# Mutating an antibody Fv against ribonuclease VapC

The target was ribonuclease VapC from Chloroflexota: MPNGTPQILVDASYLVALGYPRDRNHEKAKAFTATHETGLLIPDVVLVEAIYNLQRLGGTAAMVRFSNLLAAQTPQFVALSVVDFARAVALMDRYRDAELDFVDCCLTALAERLNITHICTFDRRDFAMIRPLHAEYFDLLP

The starting Fv, numbered sequentially along each chain: VH: EVQLQQSGAELVKPGASVKLSCTASGFTITNVFIHWVKQRPEQGLEWIGRIITYNGDTKYDPKFQGKATITADTSSNSAYLQLSSLTSEDTAVYYCSRIFFLIGTSYWGQGTLVTVSA VL: DIQMTQSPSSLSASLGGKVTITCKASQDVLLVLAWYQHKPGKGPRLLIHYSSLLPPGIPSRFSGSGSGRDYSFSISNLEPEDIATYYCLQNYQEVTFGGGTKLEIK

This is the structural model for those sequences.
Amino acid sequence: MPNGTPQILVDASYLVALGYPRDRNHEKAKAFTATHETGLLIPDVVLVEAIYNLQRLGGTAAMVRFSNLLAAQTPQFVALSVVDFARAVALMDRYRDAELDFVDCCLTALAERLNITHICTFDRRDFAMIRPLHAEYFDLLP
Amino acid sequence: EVQLQQSGAELVKPGASVKLSCTASGFTITNVFIHWVKQRPEQGLEWIGRIITYNGDTKYDPKFQGKATITADTSSNSAYLQLSSLTSEDTAVYYCSRIFFLIGTSYWGQGTLVTVSA
Amino acid sequence: DIQMTQSPSSLSASLGGKVTITCKASQDVLLVLAWYQHKPGKGPRLLIHYSSLLPPGIPSRFSGSGSGRDYSFSISNLEPEDIATYYCLQNYQEVTFGGGTKLEIK
């Protein structure tokens, strides 16, 4: 296992599934997290989307609970760079017919820059169609 | 099923060192937290420290800094606690555990008794 | 560097009764607090996490509440198997246990 940098990027669908017990993927998210308590990299743009959705679905109490428990577990965050932003916009234009959202394209740009091929997501359709520059396709988890 | 199996009881002399093991079954330790906890006779539970097995990062309670060393070996699926310069104050039961409250995880080993006696 | 003050250190109660144990933290622990049951010869058992959440399989006669620095744990309808020592645990900054409460049932 490489030291330092996690090799799995997560998206908002995974975090929402983990933090919202009524999500249809909640049990799958818990089962995956039970073997991956660490080693996950969370983009800042993903946090914004996940926290917004947790508050909308479960109210402020659910959002605060998830956030307090996550922060207590030494999470690893990564920030979007200007280069990542420019690449994400290019991806949005390239895949304009699929109408991929900005956060998915940011994840792809980050994965390319960091040389990461594993994406932890329940939004498989969008990521299955993306052909990143550094690999033939993403390996989707769980 | 998920289990943490700890090594057997130790009888050691003051000034020596001892290394306790904690072996996982039902999961691999590659991406988890492993904690170590001490309980002296007739005393409460004390947190010693933890390791993030993915990268080997450790944190210790200040009382155990320099006394305890926590390591992990993914090839043997095990974590270890080494105690140095043993004194009678180190006579205790030592537990390893998996604690991760984001999903409510709590698994504990059976404990290992260390007795420090001249 | 968080200290947890647990009260009382021991207590005795009747079968079917109710007991309440408290923990006070030296600083706000943001609800990241758990309660454990510990019996001789076994590892501790998680009863409550995040102040008030019961893991699957924990009977509802166990309950927890509190916020900030002040937390409470209660057992109702006491049963003989509840004879144990109970600990609070904060996980806001790493881990600190309370001093424990020995429960006897007469």
């Amino acid at each position: 296992m490489p030291n330092g940098t996690p090799q799995i990027l997560v998206d908002a669908s995974y975090l929402v599934a983990l933090g919202y017990p009524r999500d249809r993927n909640h049990e799958k998210a818990k089962a995956f997290t039970a073997t991956h308590e660490t080693g996950l990299l969370i983009p800042d743009v993903v946090l914004v989307e996940a926290i917004y959705n947790l508050q909308r679905l479960g109210g402020t109490a659910a959002m605060v609970r998830f956030s307090n428990l996550l922060a207590a577990q030494t999470p690893q965050f990564v920030a979007l760079s200007v280069v990542d932003f420019a690449r994400a916009v290019a991806l949005m234009d390239r895949y304009r017919d699929a109408e991929l959202d900005f956060v998915d394209c940011c994840l792809t740009a980050l994965a390319e820059r960091l040389n990461i091929t594993h994406i932890c997501t329940f939004d498989r359709r969008d990521f299955a169609m993306i052909r990143p520059l550094h690999a033939e396709y993403f390996d989707l988890l769980p | 099923e998920v289990q943490l199996q700890q090594s057997g009881a130790e009888l050691v002399k003051p000034g020596a060192s001892v290394k306790l093991s904690c072996t996982a079954s039902g999961f691999t330790i590659t991406n988890v937290f492993i904690h170590w906890v001490k309980q002296r006779p007739e005393q409460g539970l004390e947190w010693i420290g933890r390791i993030i097995t993915y990268n080997g990062d450790t944190k210790y309670d200040p009382k155990f800094q320099g006394k305890a060393t926590i390591t992990a070996d993914t090839s043997s699926n095990s974590a270890y606690l080494q105690l140095s310069s043993l004194t009678s104050e180190d006579t205790a039961v030592y537990y390893c555990s998996r604690i991760f409250f984001l999903i409510g995880t709590s698994y504990w080993g059976q404990g290992t008794l260390v007795t420090v006696s001249a | 560097d968080i200290q947890m003050t647990q009260s009382p250190s021991s207590l005795s109660a009747s079968l079917g009764g109710k007991v309440t144990i408290t923990c006070k933290a030296s600083q706000d622990v943001l609800l990241v607090l758990a309660w454990y049951q510990h019996k001789p010869g076994k590892g501790p058992r998680l009863l409550i996490h995040y102040s008030s959440l019961l893991p699957p399989g924990i009977p509802s006669r166990f309950s927890g509440s509190g916020s900030g620095r002040d937390y409470s744990f209660s057992i109702s309808n006491l049963e003989p198997e509840d004879i144990a020592t109970y600990y609070c645990l904060q996980n806001y900054q790493e881990v600190t246990f309370g001093g424990g409460t020995k429960l006897e049932i007469k």

All structures and binding outcomes here were computed, not measured.

## Isoleucine in place of VH Phe101, arginine in place of VL Tyr50

VH Phe101, in CDR-H3, grazed the target's Leu69 and Gln73. VL Tyr50, in CDR-L2, packed against the target's Arg65, Asn68 and Leu69 and hydrogen-bonded to Asn68. Placed in the starting design, the first incumbent, the pair shifted predicted binding very unfavorably. No reliable pose emerged, and this mutant could not separate the two effects.

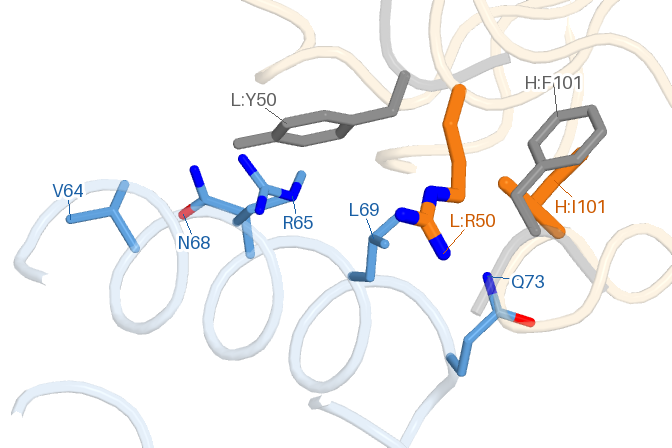
VH Ile101 and VL Arg50 (orange) in place of phenylalanine and tyrosine (gray), with target Arg65, Asn68, Leu69 and Gln73 (blue). These views use one predicted model apiece and draw its polar contacts as dashes; the text goes by what most predictions agree on, which may be fewer bonds.

## Histidine in place of VH Arg98

This CDR-H3 arginine formed a salt bridge with the target's Glu37 and a hydrogen bond to its Ala34 backbone. When histidine was introduced, predicted binding weakened sharply. The complex could not be modelled with confidence; histidine, shorter and mostly neutral, may have reached neither partner.

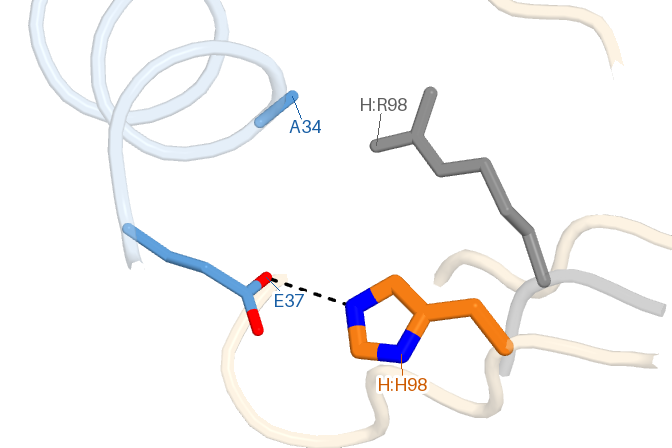
Histidine in place of VH Arg98, with target Ala34 and Glu37.

## Glutamine in place of VH Phe100

The CDR-H3 ring lay against the target's Thr33, Glu37 and Gln73. The glutamine mutant was predicted to lose affinity. It hydrogen-bonded to Glu37 and the Ala34 backbone but left Thr33 and Gln73, suggesting that polar bonds did not repay the loss of nonpolar packing.

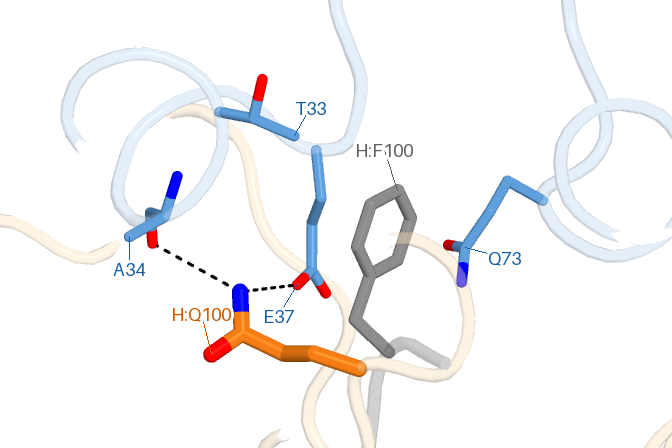
Glutamine in place of VH Phe100, with target Thr33, Ala34, Glu37 and Gln73.

## Isoleucine in place of VH Phe33

In CDR-H1, Phe33 packed on the target's Thr38 and Gln73, while its backbone bonded to Glu37. With isoleucine, the binder showed roughly the incumbent's predicted affinity. The backbone bond survived and packing moved from Gln73 to Glu37, so the ring seemed dispensable. The incumbent stayed.

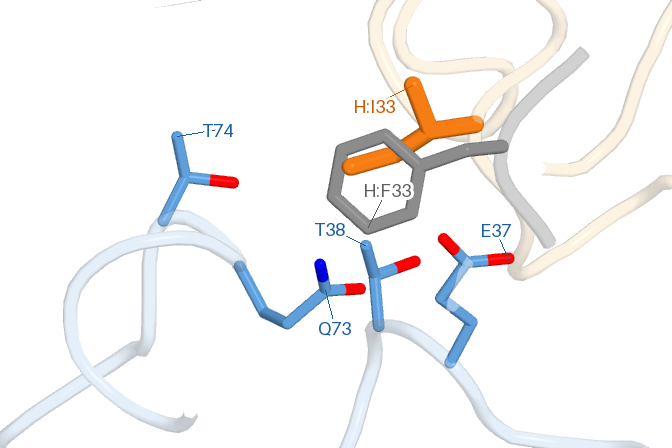
Isoleucine in place of VH Phe33, with target Glu37, Thr38 and Gln73.

## Arginine in place of VL Tyr50

Here the tyrosine lying across the target's Arg65, Asn68 and Leu69 was changed alone. Arginine shifted predicted binding strongly for the worse. Again there was no trustworthy pose, so this mutation could account for the first mutant's result by itself. It probably sacrificed ring packing and set a positive charge beside Arg65.

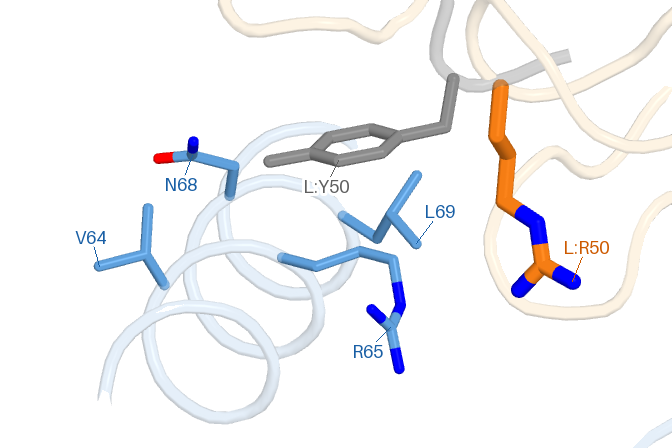
Arginine in place of VL Tyr50, with target Arg65, Asn68 and Leu69.

## Glutamine in place of VH Phe101

This phenylalanine only brushed the target's Leu69 and Gln73. When glutamine was introduced, predicted binding improved, and the mutant became the incumbent. Glutamine made equally little contact, though VH Phe33 gained packing on target Glu37 and VL Val32 on target Ala72. The contacts offered no clear explanation; a polar side chain may simply have suited this loosely packed spot.

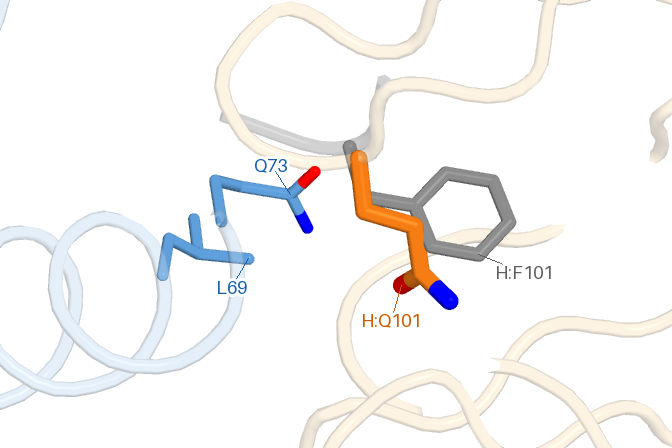
Glutamine in place of VH Phe101, with target Leu69 and Gln73.

## Lysine in place of VH Thr30, leucine in place of VH Val32, aspartate in place of VL Leu53

In CDR-H1, Thr30 had no steady contact and Val32 packed on the target's Glu37; Leu53, in CDR-L2, skimmed the target's Arg65. The triple mutant gained predicted affinity and took over as incumbent. VL Asp53 formed a salt bridge with Arg65, VH Leu32 added packing on Thr35 and a backbone bond to Thr38, and VH Lys30 made no lasting contact. Charge pairing and fuller packing were both plausible causes, but neither was isolated.

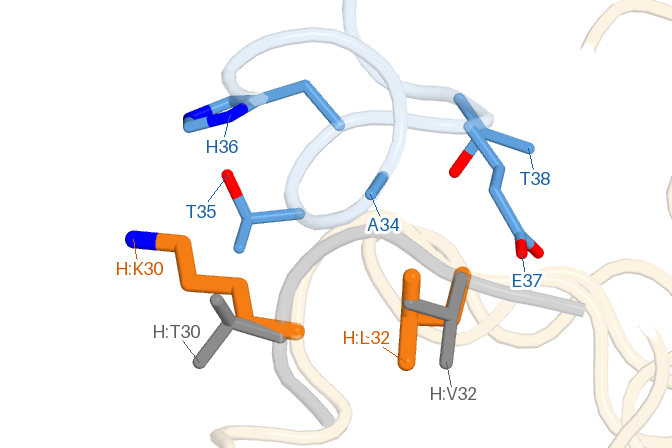
Lysine and leucine in place of VH Thr30 and Val32, with target Thr35, Glu37 and Thr38.

## Serine in place of VH Asn31, glutamine in place of VH Tyr54, valine in place of VH Phe100

Asn31 touched the target's His36 and made backbone bonds to Glu37 and Thr38. Tyr54, in CDR-H2, covered target Pro6, Thr38 and Gly39, and Phe100 still met Thr33, Glu37 and Gln73. After these mutations, predicted affinity was about level with the incumbent, which was retained. VH Ser31 kept the backbone bonds, VH Gln54 hydrogen-bonded to Thr38 and the Gly39 backbone, and VH Val100 packed only on Glu37. Gains and losses may have cancelled.

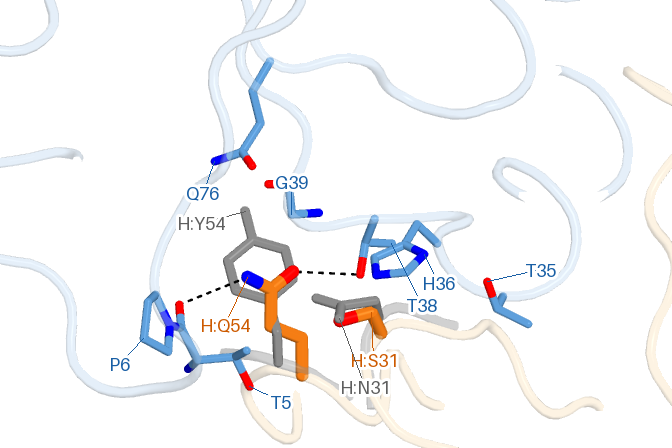
Serine and glutamine in place of VH Asn31 and Tyr54, with target Thr5, Pro6, His36, Thr38 and Gly39.

## Glycine in place of VH Tyr54, valine in place of VH Ile103, glutamate in place of VL Asp53

Tyr54 rested on the target's Pro6, Thr38 and Gly39, Ile103 of CDR-H3 on its Thr33 and Ala34, and Asp53 paired with its Arg65. Placed in the incumbent, the three shifted predicted binding unfavorably and were dropped. VH Val103 and VL Glu53 preserved their predecessors' contacts, whereas VH Gly54 lost them all, making the missing side chain the likeliest, though unproven, cause.

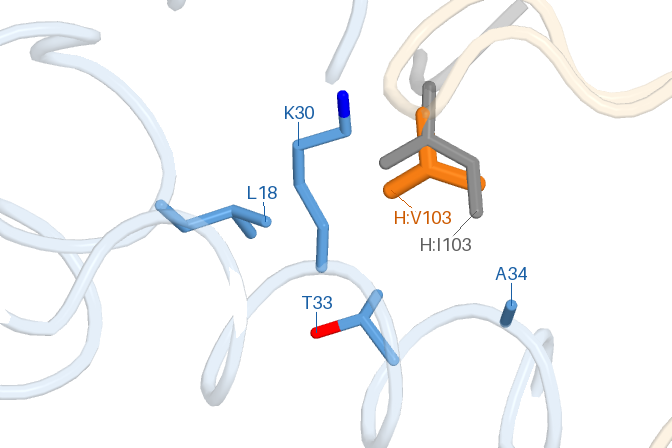
Valine in place of VH Ile103, with target Lys30, Thr33 and Ala34.

## Arginine in place of VL Leu30

This CDR-L1 leucine bonded to the target's Asn68 through its backbone. With arginine introduced, predicted binding stayed about the same, as did the incumbent. Arginine kept that bond and added packing and another hydrogen bond to Asn68, perhaps too solvent-exposed to matter.

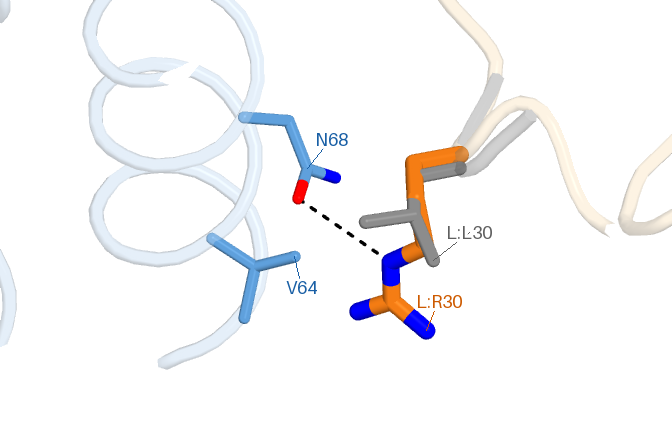
Arginine in place of VL Leu30, with target Val64 and Asn68.

## Valine in place of VH Ile52, tyrosine in place of VH Arg98, phenylalanine in place of VL Leu30

Ile52, in CDR-H2, packed on the target's Thr38, Arg98 held its Ala34 and Glu37, and Leu30 bonded to its Asn68. This mutant lost predicted affinity and was set aside. VH Tyr98 still reached the Ala34 backbone but made no salt bridge, VH Val52 scarcely met Thr38, and VL Phe30 added packing on Asn68. VH Leu32 also lost hold of Glu37 and Thr38, so a general loosening along that target loop may have been responsible.

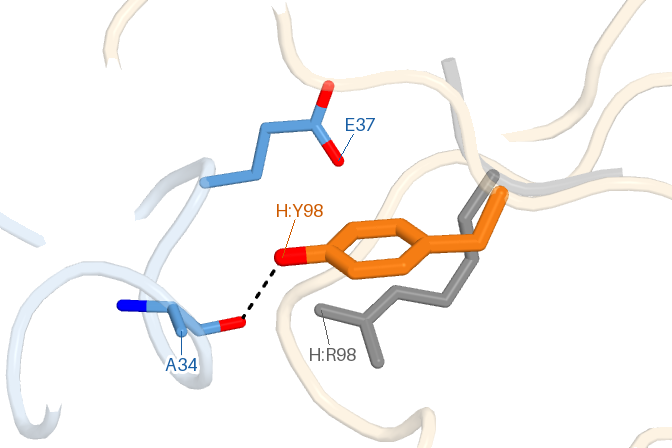
Tyrosine in place of VH Arg98, with target Ala34 and Glu37.

## Phenylalanine in place of VL Tyr50, leucine in place of VL Tyr92

Tyr50 packed on the target helix and hydrogen-bonded to its Asn68; Tyr92, in CDR-L3, hardly reached target Ala72. After both mutations, the binder showed a large loss in predicted affinity relative to the incumbent. VL Phe50 retained Arg65 and Leu69 but lost Asn68, while VL Leu92 remained peripheral. That pointed to the Tyr50 hydroxyl, although a structural role for Tyr92 could not be excluded.

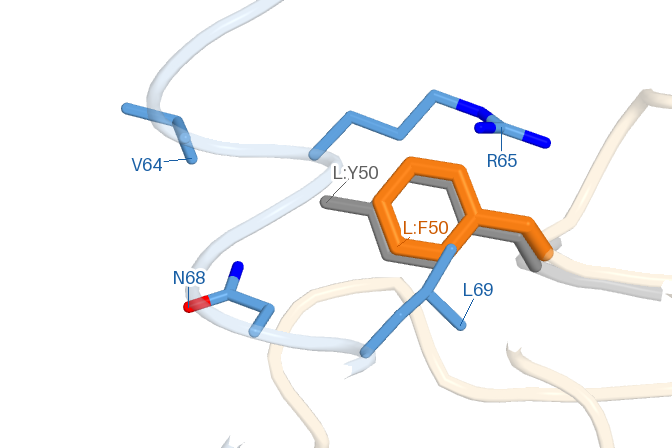
Phenylalanine in place of VL Tyr50, with target Arg65, Asn68 and Leu69.

## Asparagine in place of VH Ile52, aspartate in place of VH Gly104

Ile52 leaned on the target's Thr38, and Gly104, in CDR-H3, had no stable contact. The pair shifted predicted binding favorably, giving a new incumbent. VH Asn52 kept the packing and added a hydrogen bond to Thr38, while VH Asp104 formed a salt bridge with the target's Lys30. Either could have driven the gain. The VH Arg98 salt bridge to Glu37 disappeared, so it was apparently not essential.

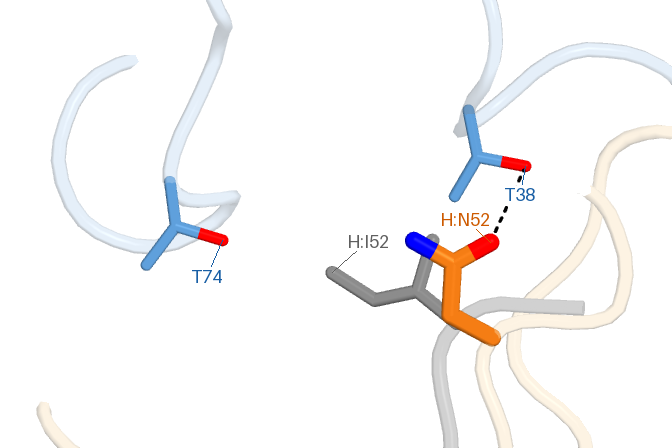
Asparagine in place of VH Ile52, with target Thr38 and Thr74.

## Serine in place of VH Asn31

Besides its own backbone bonds, Asn31 touched the target's His36 and now bonded through its side chain to the Thr38 backbone. When serine was introduced, predicted binding hardly changed, and the incumbent stood. Only that side-chain bond was lost at this position, suggesting that the main chain did most of the work.

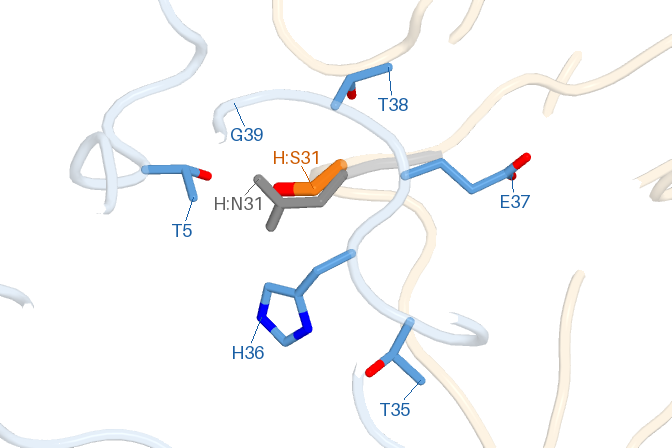
Serine in place of VH Asn31, with target His36, Glu37 and Thr38.

## Proline in place of VH Asn55

This CDR-H2 asparagine packed on the target's Pro2. The proline mutant was predicted to lose affinity and was not kept. That contact vanished, and VH Asn31 and Leu32 each lost a bond to target Thr38. Proline's rigid backbone may have distorted CDR-H2 and disturbed neighboring CDR-H1.

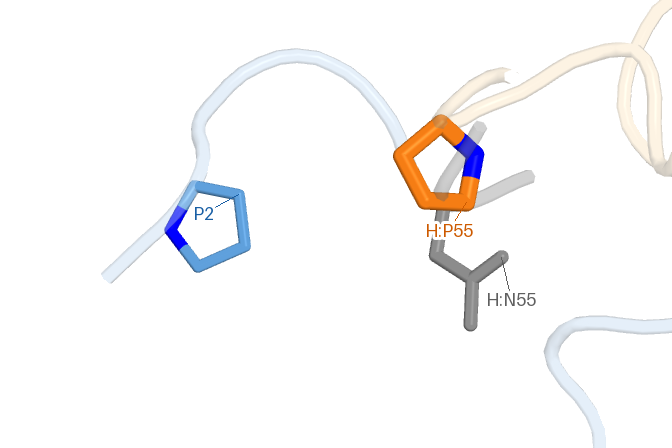
Proline in place of VH Asn55, with target Pro2.

## The final design and what the target favored

The best design carried VH Lys30, Leu32, Asn52, Gln101 and Asp104 with VL Asp53, and was predicted to bind far better than the start: VH: EVQLQQSGAELVKPGASVKLSCTASGFTIKNLFIHWVKQRPEQGLEWIGRINTYNGDTKYDPKFQGKATITADTSSNSAYLQLSSLTSEDTAVYYCSRIFQLIDTSYWGQGTLVTVSA VL: DIQMTQSPSSLSASLGGKVTITCKASQDVLLVLAWYQHKPGKGPRLLIHYSSDLPPGIPSRFSGSGSGRDYSFSISNLEPEDIATYYCLQNYQEVTFGGGTKLEIK

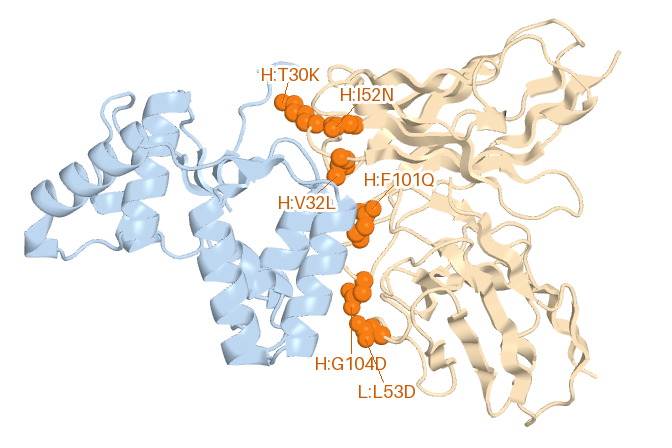
The final complex, with the target pale blue, the binder pale orange and the mutated side chains as orange spheres.

The predictions favored a grip on two target regions. Along the stretch from Ala34 to Gly39, VH residues 31 to 33 supplied backbone bonds and tolerated some side-chain variation. Nearby, the best design used leucine at VH 32, a hydrogen-bonding asparagine at VH 52, tyrosine at VH 54, a long donor at VH 98 and a nonpolar side chain at VH 100.

On the helix from Arg65 to Gln73, the models favored tyrosine at VL 50, with its bond to Asn68, and glutamine over phenylalanine at VH 101. VH Leu102, never varied, filled a hydrophobic patch of target Leu18, Phe66, Leu69 and Leu70. Acids at VL 53 and VH 104, facing the target's Arg65 and Lys30, each arrived in an improved mutant, though never alone.

The predictions argued against arginine at VL 50, histidine at VH 98, glutamine at VH 100 and proline at VH 55. Less certainly, they also discouraged removing the VL Tyr50 hydroxyl or the VH Tyr54 side chain.